# Editing a nanobody against a bacterial gluconolactonase

The target is a bacterial gluconolactonase, and the sequence used here may represent just one domain of it.

Target sequence: MVNGRDFAKLEFGVPDGLRVDAKGHVWCSGGEAVHVFHPDGTLLGRIRVPEEVANLCFGGPRGNRLFIAATTSVYAIYVNAKAPS

The site comprises target strand residues H25, W27, V36, L44 to R48, I77 and Y78, together with loop residues H38, D40, T42, L43, V79 and N80. The binder is a 126-residue nanobody (VHH) that initially meets the target through CDR3.

Starting binder: QVQLVESGGGLVQAGDSLRLSCAASGRTFSNDGIGWFRQALGKEREFVAVIRLSDGSTYYTDSVKGRFTISRDNAKNTVYLQMNSLKPEDTAVYYCARDLLGAYIEPIGEGAYEYWGQGTQVTVSS

Numbering runs sequentially along each chain and follows no antibody scheme. All structures, and all verdicts on whether an edit helps, harms or spares binding, come from computation rather than measurement. Each mutant is made from and compared with the template, meaning the best design so far.

## L100->R/G111->K

Both edits lie in CDR3, where the backbone of L100 hydrogen-bonds to target N80 and G111 only grazes target L44. Predicted binding is improved, and this mutant becomes the template.

K111 rests against target H38 and forms a salt bridge with D40, while R100 keeps only a marginal contact with N80. The new charge pair is the likelier source of the gain, though neither edit is tested alone.

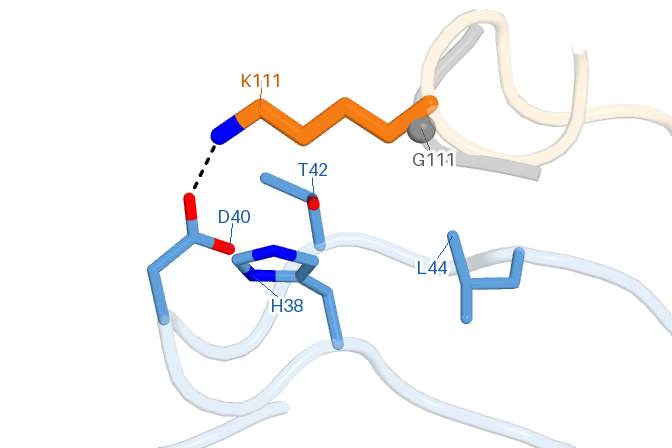
G111->K beside target H38, D40, T42 and L44, with the old side chain in gray, the new one in orange and target residues in blue. In every panel, a dashed line is a polar contact in that particular model; the description keeps to bonds found in a majority of the models.

## D32->Y/E106->H

D32, in CDR1, has no consistent contact with the target. E106, in CDR3, pairs its backbone with that of target R46, and both packs and forms a salt bridge with target R48. Computed binding goes down sharply, so the template is kept.

The mutant cannot be placed reliably on the target. Losing the salt bridge is a plausible cause, but this pair of edits cannot show which is responsible.

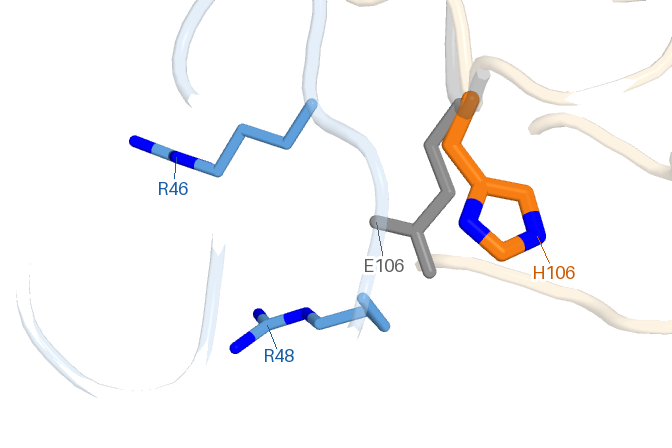
The E106->H edit of the double mutant, with target R46 and R48.

## E106->H

Binder E106, the partner of target R46 and R48, now changes to histidine on its own. The predicted effect is strongly negative, and the edit is dropped.

Again no dependable pose emerges, so this edit is enough for a large loss without D32->Y. Histidine is mostly neutral and probably cannot replace a carboxylate beside two arginines.

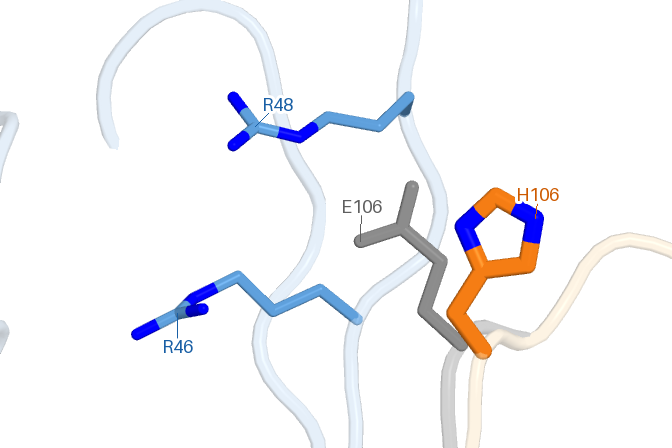
E106->H alone, next to target R46 and R48.

## E106->Y

Tyrosine replaces the same glutamate, which bonds to the backbone of target R46 and pairs with the charge of R48. This is predicted to diminish binding greatly, and E106 stays.

The binding geometry becomes uncertain. Aromatic rings can stack on arginine, but neither ring tried here substitutes for glutamate, which suggests that the negative charge matters.

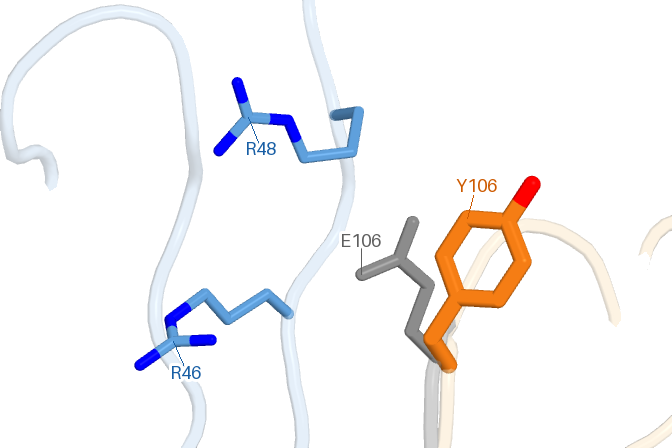
E106->Y with target R46 and R48.

## I108->V

In CDR3, I108 lies against target L43 and shares a backbone hydrogen bond with target L44. Predicted binding is essentially unchanged with valine, and the template retains isoleucine.

V108 makes the same contacts. Both residues are hydrophobic and branched at the beta carbon, so the extra carbon of isoleucine appears dispensable.

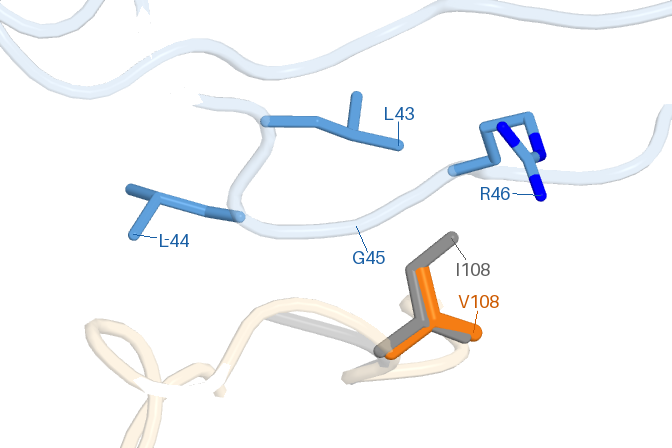
I108->V alongside target L43, L44, G45 and R46.

## A112->W

The CDR3 residue A112, whose methyl group sits against target L44, becomes tryptophan. Computed binding falls steeply, and the edit is discarded.

No trustworthy model of the complex results. A likely explanation is that a space suited to a methyl group cannot take an indole ring without displacing the loop.

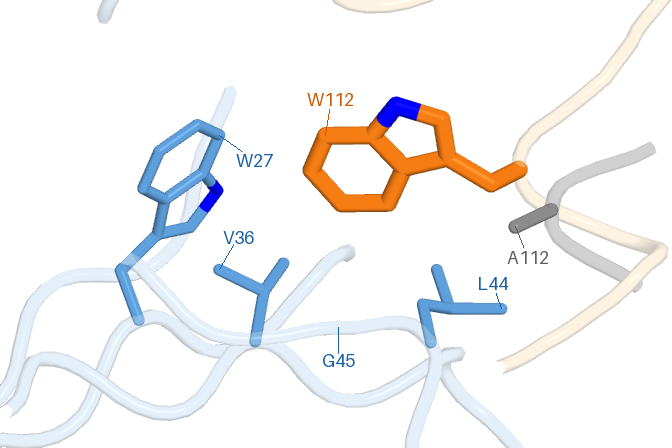
A112->W near target W27, V36, L44 and G45.

## P107->W

P107, in CDR3, only brushes target L44 and G45. With tryptophan there, predicted binding is greatly reduced, so proline is retained.

The mutant has no well-defined pose, and the light contacts of proline do not explain so large a loss. Its ring may hold the loop in shape, or tryptophan may be too bulky.

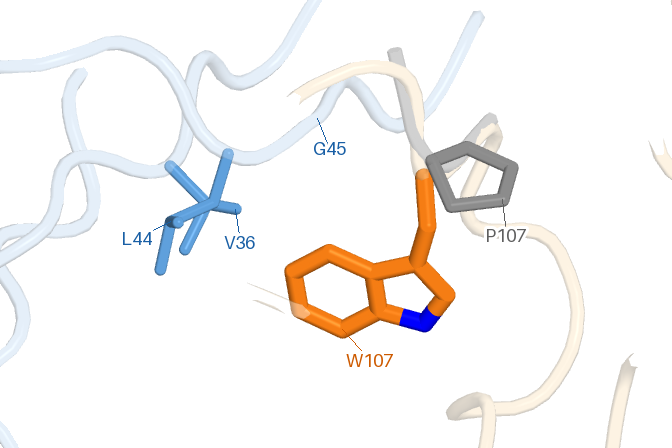
P107->W with target V36, L44 and G45.

## L101->Y

Tyrosine takes the place of L101, a CDR3 residue that leans on target L44. The predicted effect is negative, and the template stands.

The new contacts cannot be assigned with confidence. Leucine against leucine is a good aliphatic match, which a longer, flatter ring with a polar tip may reproduce poorly.

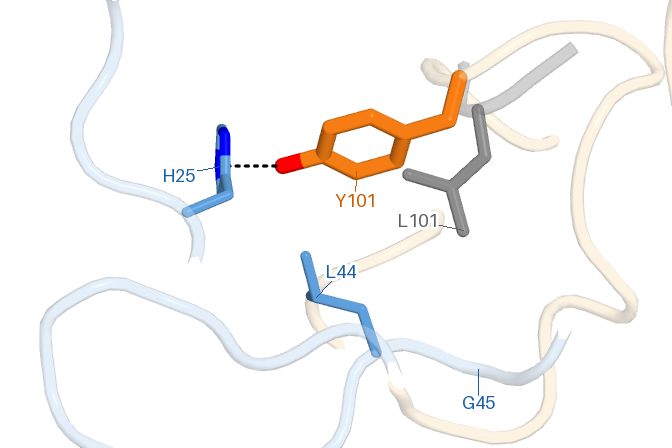
L101->Y near target H25, L44 and G45.

## D32->Y

The CDR1 residue D32, which has no stable partner on the target, is now edited alone. Computed binding goes up, and Y32 joins the template.

Y32 hydrogen-bonds to target N80, and binder R100 gains a hydrogen bond to target H25. The longer reach of tyrosine may help, as may a small adjustment of CDR3. In the earlier double mutant, E106->H evidently masked a useful edit.

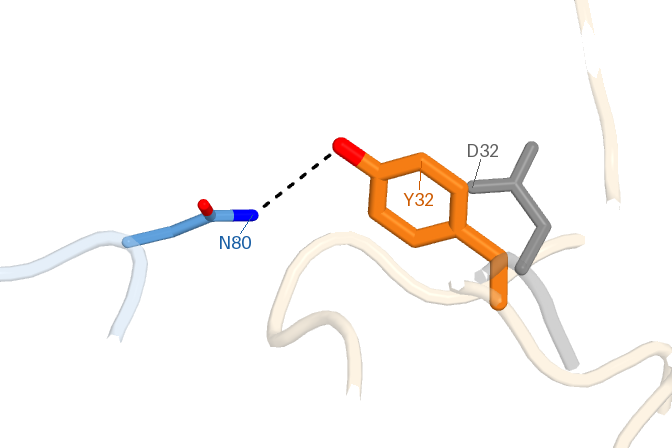
D32->Y with target N80.

## I105->H

I105, in the middle of CDR3, nestles against target W27, G45 and I47. Histidine is predicted to diminish binding severely and is not carried forward.

The nanobody no longer settles into a reliable position. This patch is largely nonpolar, so burying a polar imidazole there probably costs hydration with little in return.

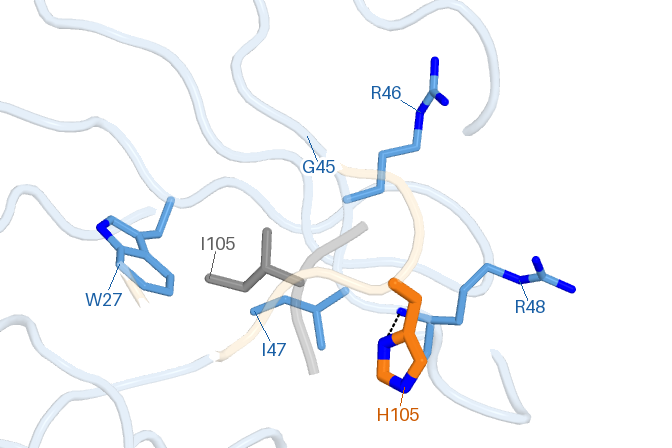
I105->H among target W27, G45, R46, I47 and R48.

## G109->M

Methionine replaces G109, a CDR3 residue whose backbone hydrogen-bonds to that of target L44. Predicted binding drops far below that of the template, which keeps its glycine.

There is no credible pose to inspect. Glycine permits close approach and unusual backbone angles, and either could be needed for this pairing.

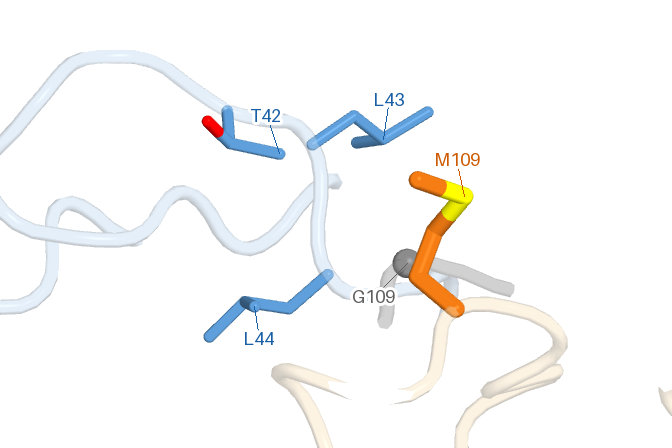
G109->M beside target T42, L43 and L44.

## I108->Y/K111->H

Binder I108 makes a backbone hydrogen bond with target L44, while binder K111 touches target H38 and forms a salt bridge with D40. Together the edits have a large negative predicted effect, and neither is kept.

The modelled complex is too uncertain to read. Tyrosine may crowd the paired backbones and histidine probably gives up the salt bridge, but their shares of the loss cannot be separated.

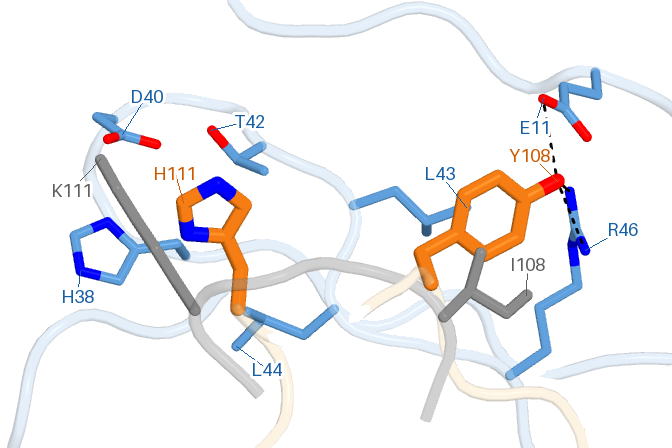
I108->Y/K111->H with nearby target residues, including H38, D40, L43 and L44.

## Y104->P

Y104, in CDR3, lies against target I77. Proline is predicted to boost binding, and this mutant becomes the template.

P104 packs against target I47, I77 and V79, and its neighbor I105 now also reaches target V36. The hydrogen bond from binder Y32 to target N80 is lost. The compact ring seems to fit this hydrophobic patch better, and it may also stiffen the loop.

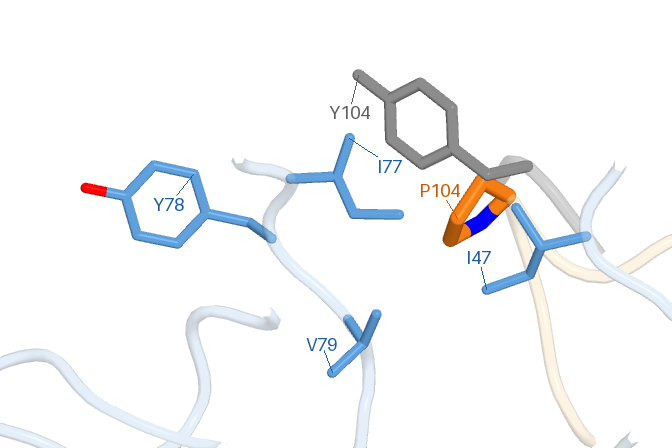
Y104->P with target I47, I77, Y78 and V79.

## Y59->R

In the template, the CDR2 residue Y59 rests on target R48. Computed binding goes down with arginine, so tyrosine stays.

R59 finds no lasting contact, perhaps because R48 repels it. Binder Y32 regains target N80 and L101 touches target H25, but I105 loses target V36 and G109 loses its backbone bond to target L44. The edit thus appears to shift the wider interface.

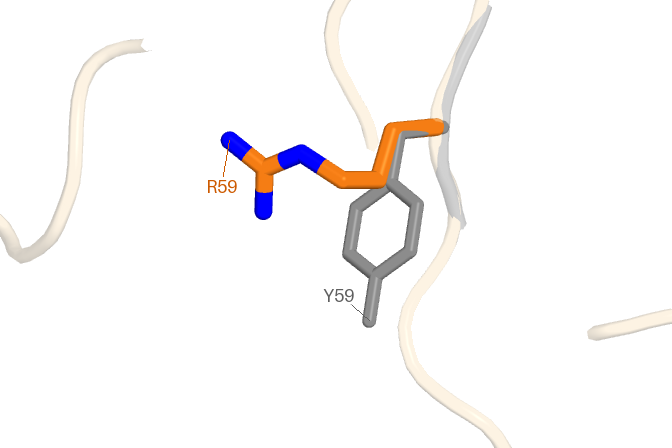
Y59->R, with the old binder laid onto the new pose and no target residue close enough to be drawn.

## I105->L

Binder I105, now in contact with target W27, V36, G45 and I47, is exchanged for its isomer. Predicted binding is sharply reduced, and the edit is rejected.

L105 touches target V36, L44, G45 and R46, giving up W27 and I47. Binder L101 moves from target L44 to H25 and W27 and alters its hydrogen bonding to N80, while P104 loses target V79. Since leucine and histidine both fare badly, the position seems to need the shape of isoleucine as well as its hydrophobicity.

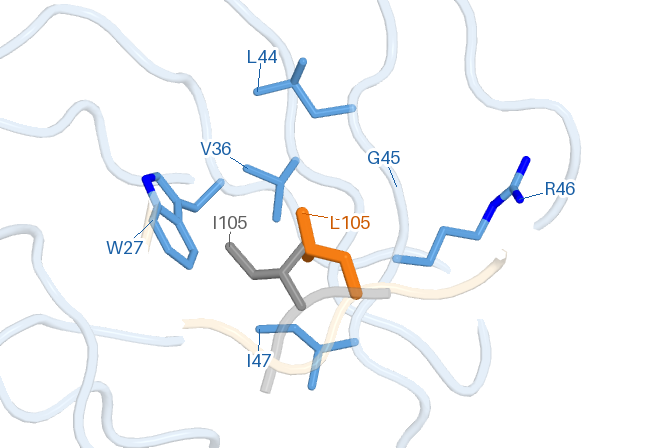
I105->L among target W27, V36, L44, G45, R46 and I47.

## G102->K

G102, in CDR3, makes only glancing contact with target N80. Lysine has a negative predicted effect, and the template is unchanged.

K102 likewise just skims N80. Binder E106 gains a salt bridge with target R46 and I108 gains contact with target G45, but the backbone bond from L101 to target N80 disappears. A side chain here may disturb the local backbone while finding no partner of its own.

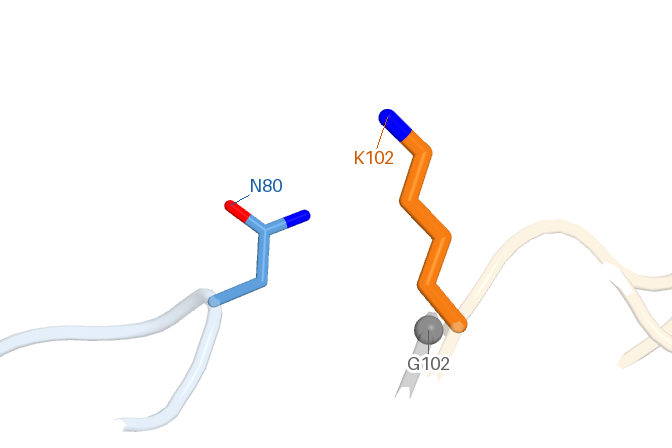
G102->K next to target N80.

## E106->Y/P107->R

Binder E106 holds the backbone of target R46 and the charge of R48, while P107 lightly touches target L44 and G45. Computed binding goes down by a wide margin, and both edits are dropped.

No reliable pose is found. E106->Y alone caused a large loss in an earlier template and could account for this one. P107->R does not rescue it, but its own effect is unknown.

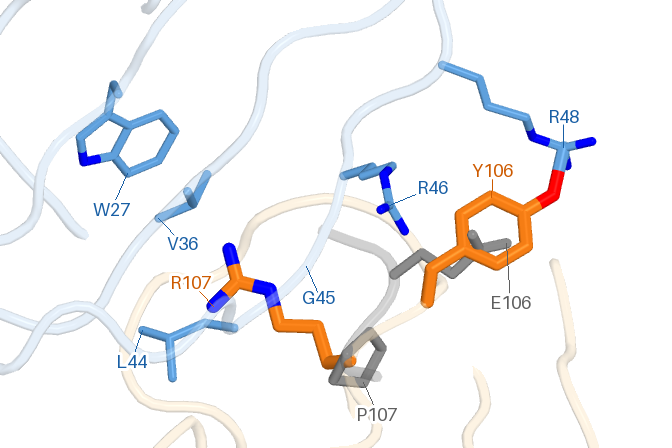
E106->Y/P107->R with target W27, V36, L44, G45, R46 and R48.

## P104->A

Alanine replaces binder P104, which sits against target I47, I77 and V79. The edit is predicted to diminish binding, so proline remains.

A104 only grazes that patch. Binder I108 gains contact with target G45, while L101 loses its backbone bond to target N80. The advantage of proline therefore seems to go beyond being smaller than tyrosine, and probably involves the packing or rigidity of its ring.

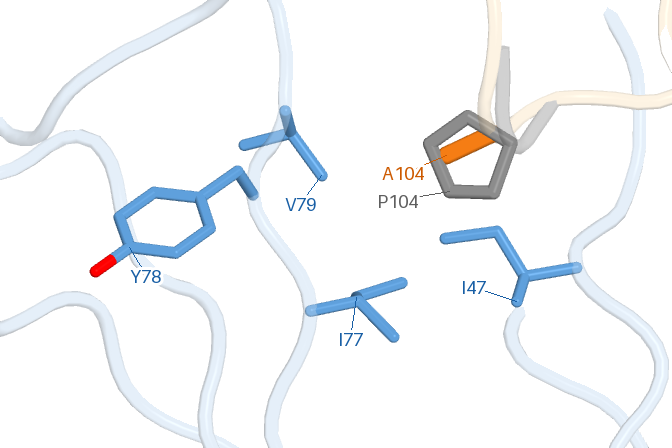
P104->A facing target I47, I77, Y78 and V79.

## I108->T

Binder I108, which contacts target L43 and bonds to the backbone of L44, becomes threonine. Predicted binding is greatly reduced, and isoleucine is kept.

The mutant cannot be positioned with confidence. Threonine has nearly the shape of the tolerated valine but carries a hydroxyl in place of a methyl, so polarity beside L43 is the likely problem.

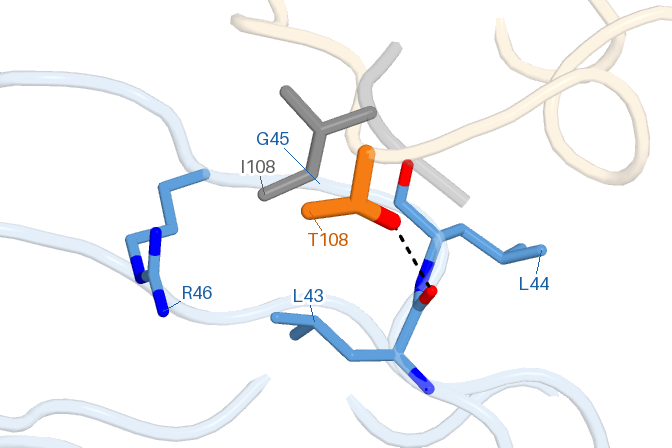
I108->T alongside target L43, L44, G45 and R46.

## The final design: D32->Y/L100->R/Y104->P/G111->K

The best design overall is the template established by Y104->P. Its predicted binding is far better than that of the starting nanobody, and its interface is modelled with moderate confidence.

Final binder: QVQLVESGGGLVQAGDSLRLSCAASGRTFSNYGIGWFRQALGKEREFVAVIRLSDGSTYYTDSVKGRFTISRDNAKNTVYLQMNSLKPEDTAVYYCARDRLGAPIEPIGEKAYEYWGQGTQVTVSS

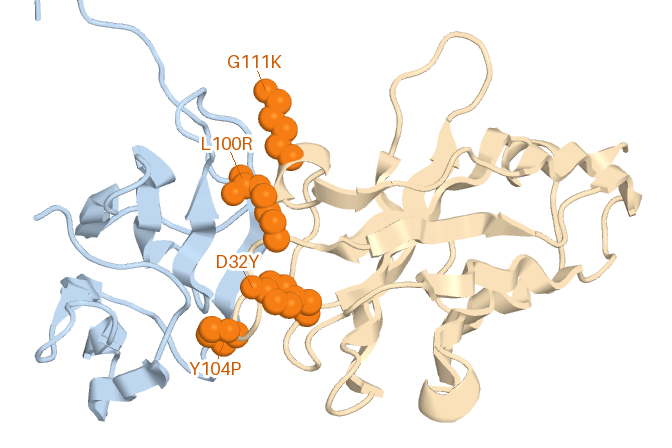
The whole final complex, with the target in pale blue, the binder in pale orange and the side chains that differ from the start as orange spheres.

## What this target wants from a binder

The predictions favor a CDR3 that runs along the target strand, with binder E106 bonding to the backbone of R46, and I108 and G109 to that of L44. They favor closely fitted nonpolar side chains around this pairing: proline at 104 against target I47, I77 and V79, isoleucine at 105 against W27, V36 and I47, and isoleucine or valine at 108 against L43. Binder L101 and the small A112 cover target L44.

Complementary charges are also favored, with glutamate at 106 for target R48 and probably lysine at 111 for target D40. Tyrosine is preferred to arginine at binder position 59, beside R48. It is also preferred to aspartate at 32, although its hydrogen bond is absent from the final model.

The predictions argue against removing the charge at binder position 106, putting polar residues at 105 or 108, or trimming P104 to alanine. They also disfavor the larger side chains tried at 101, 102, 107, 109 and 112. At 105, even a change as conservative as leucine is predicted to be very costly.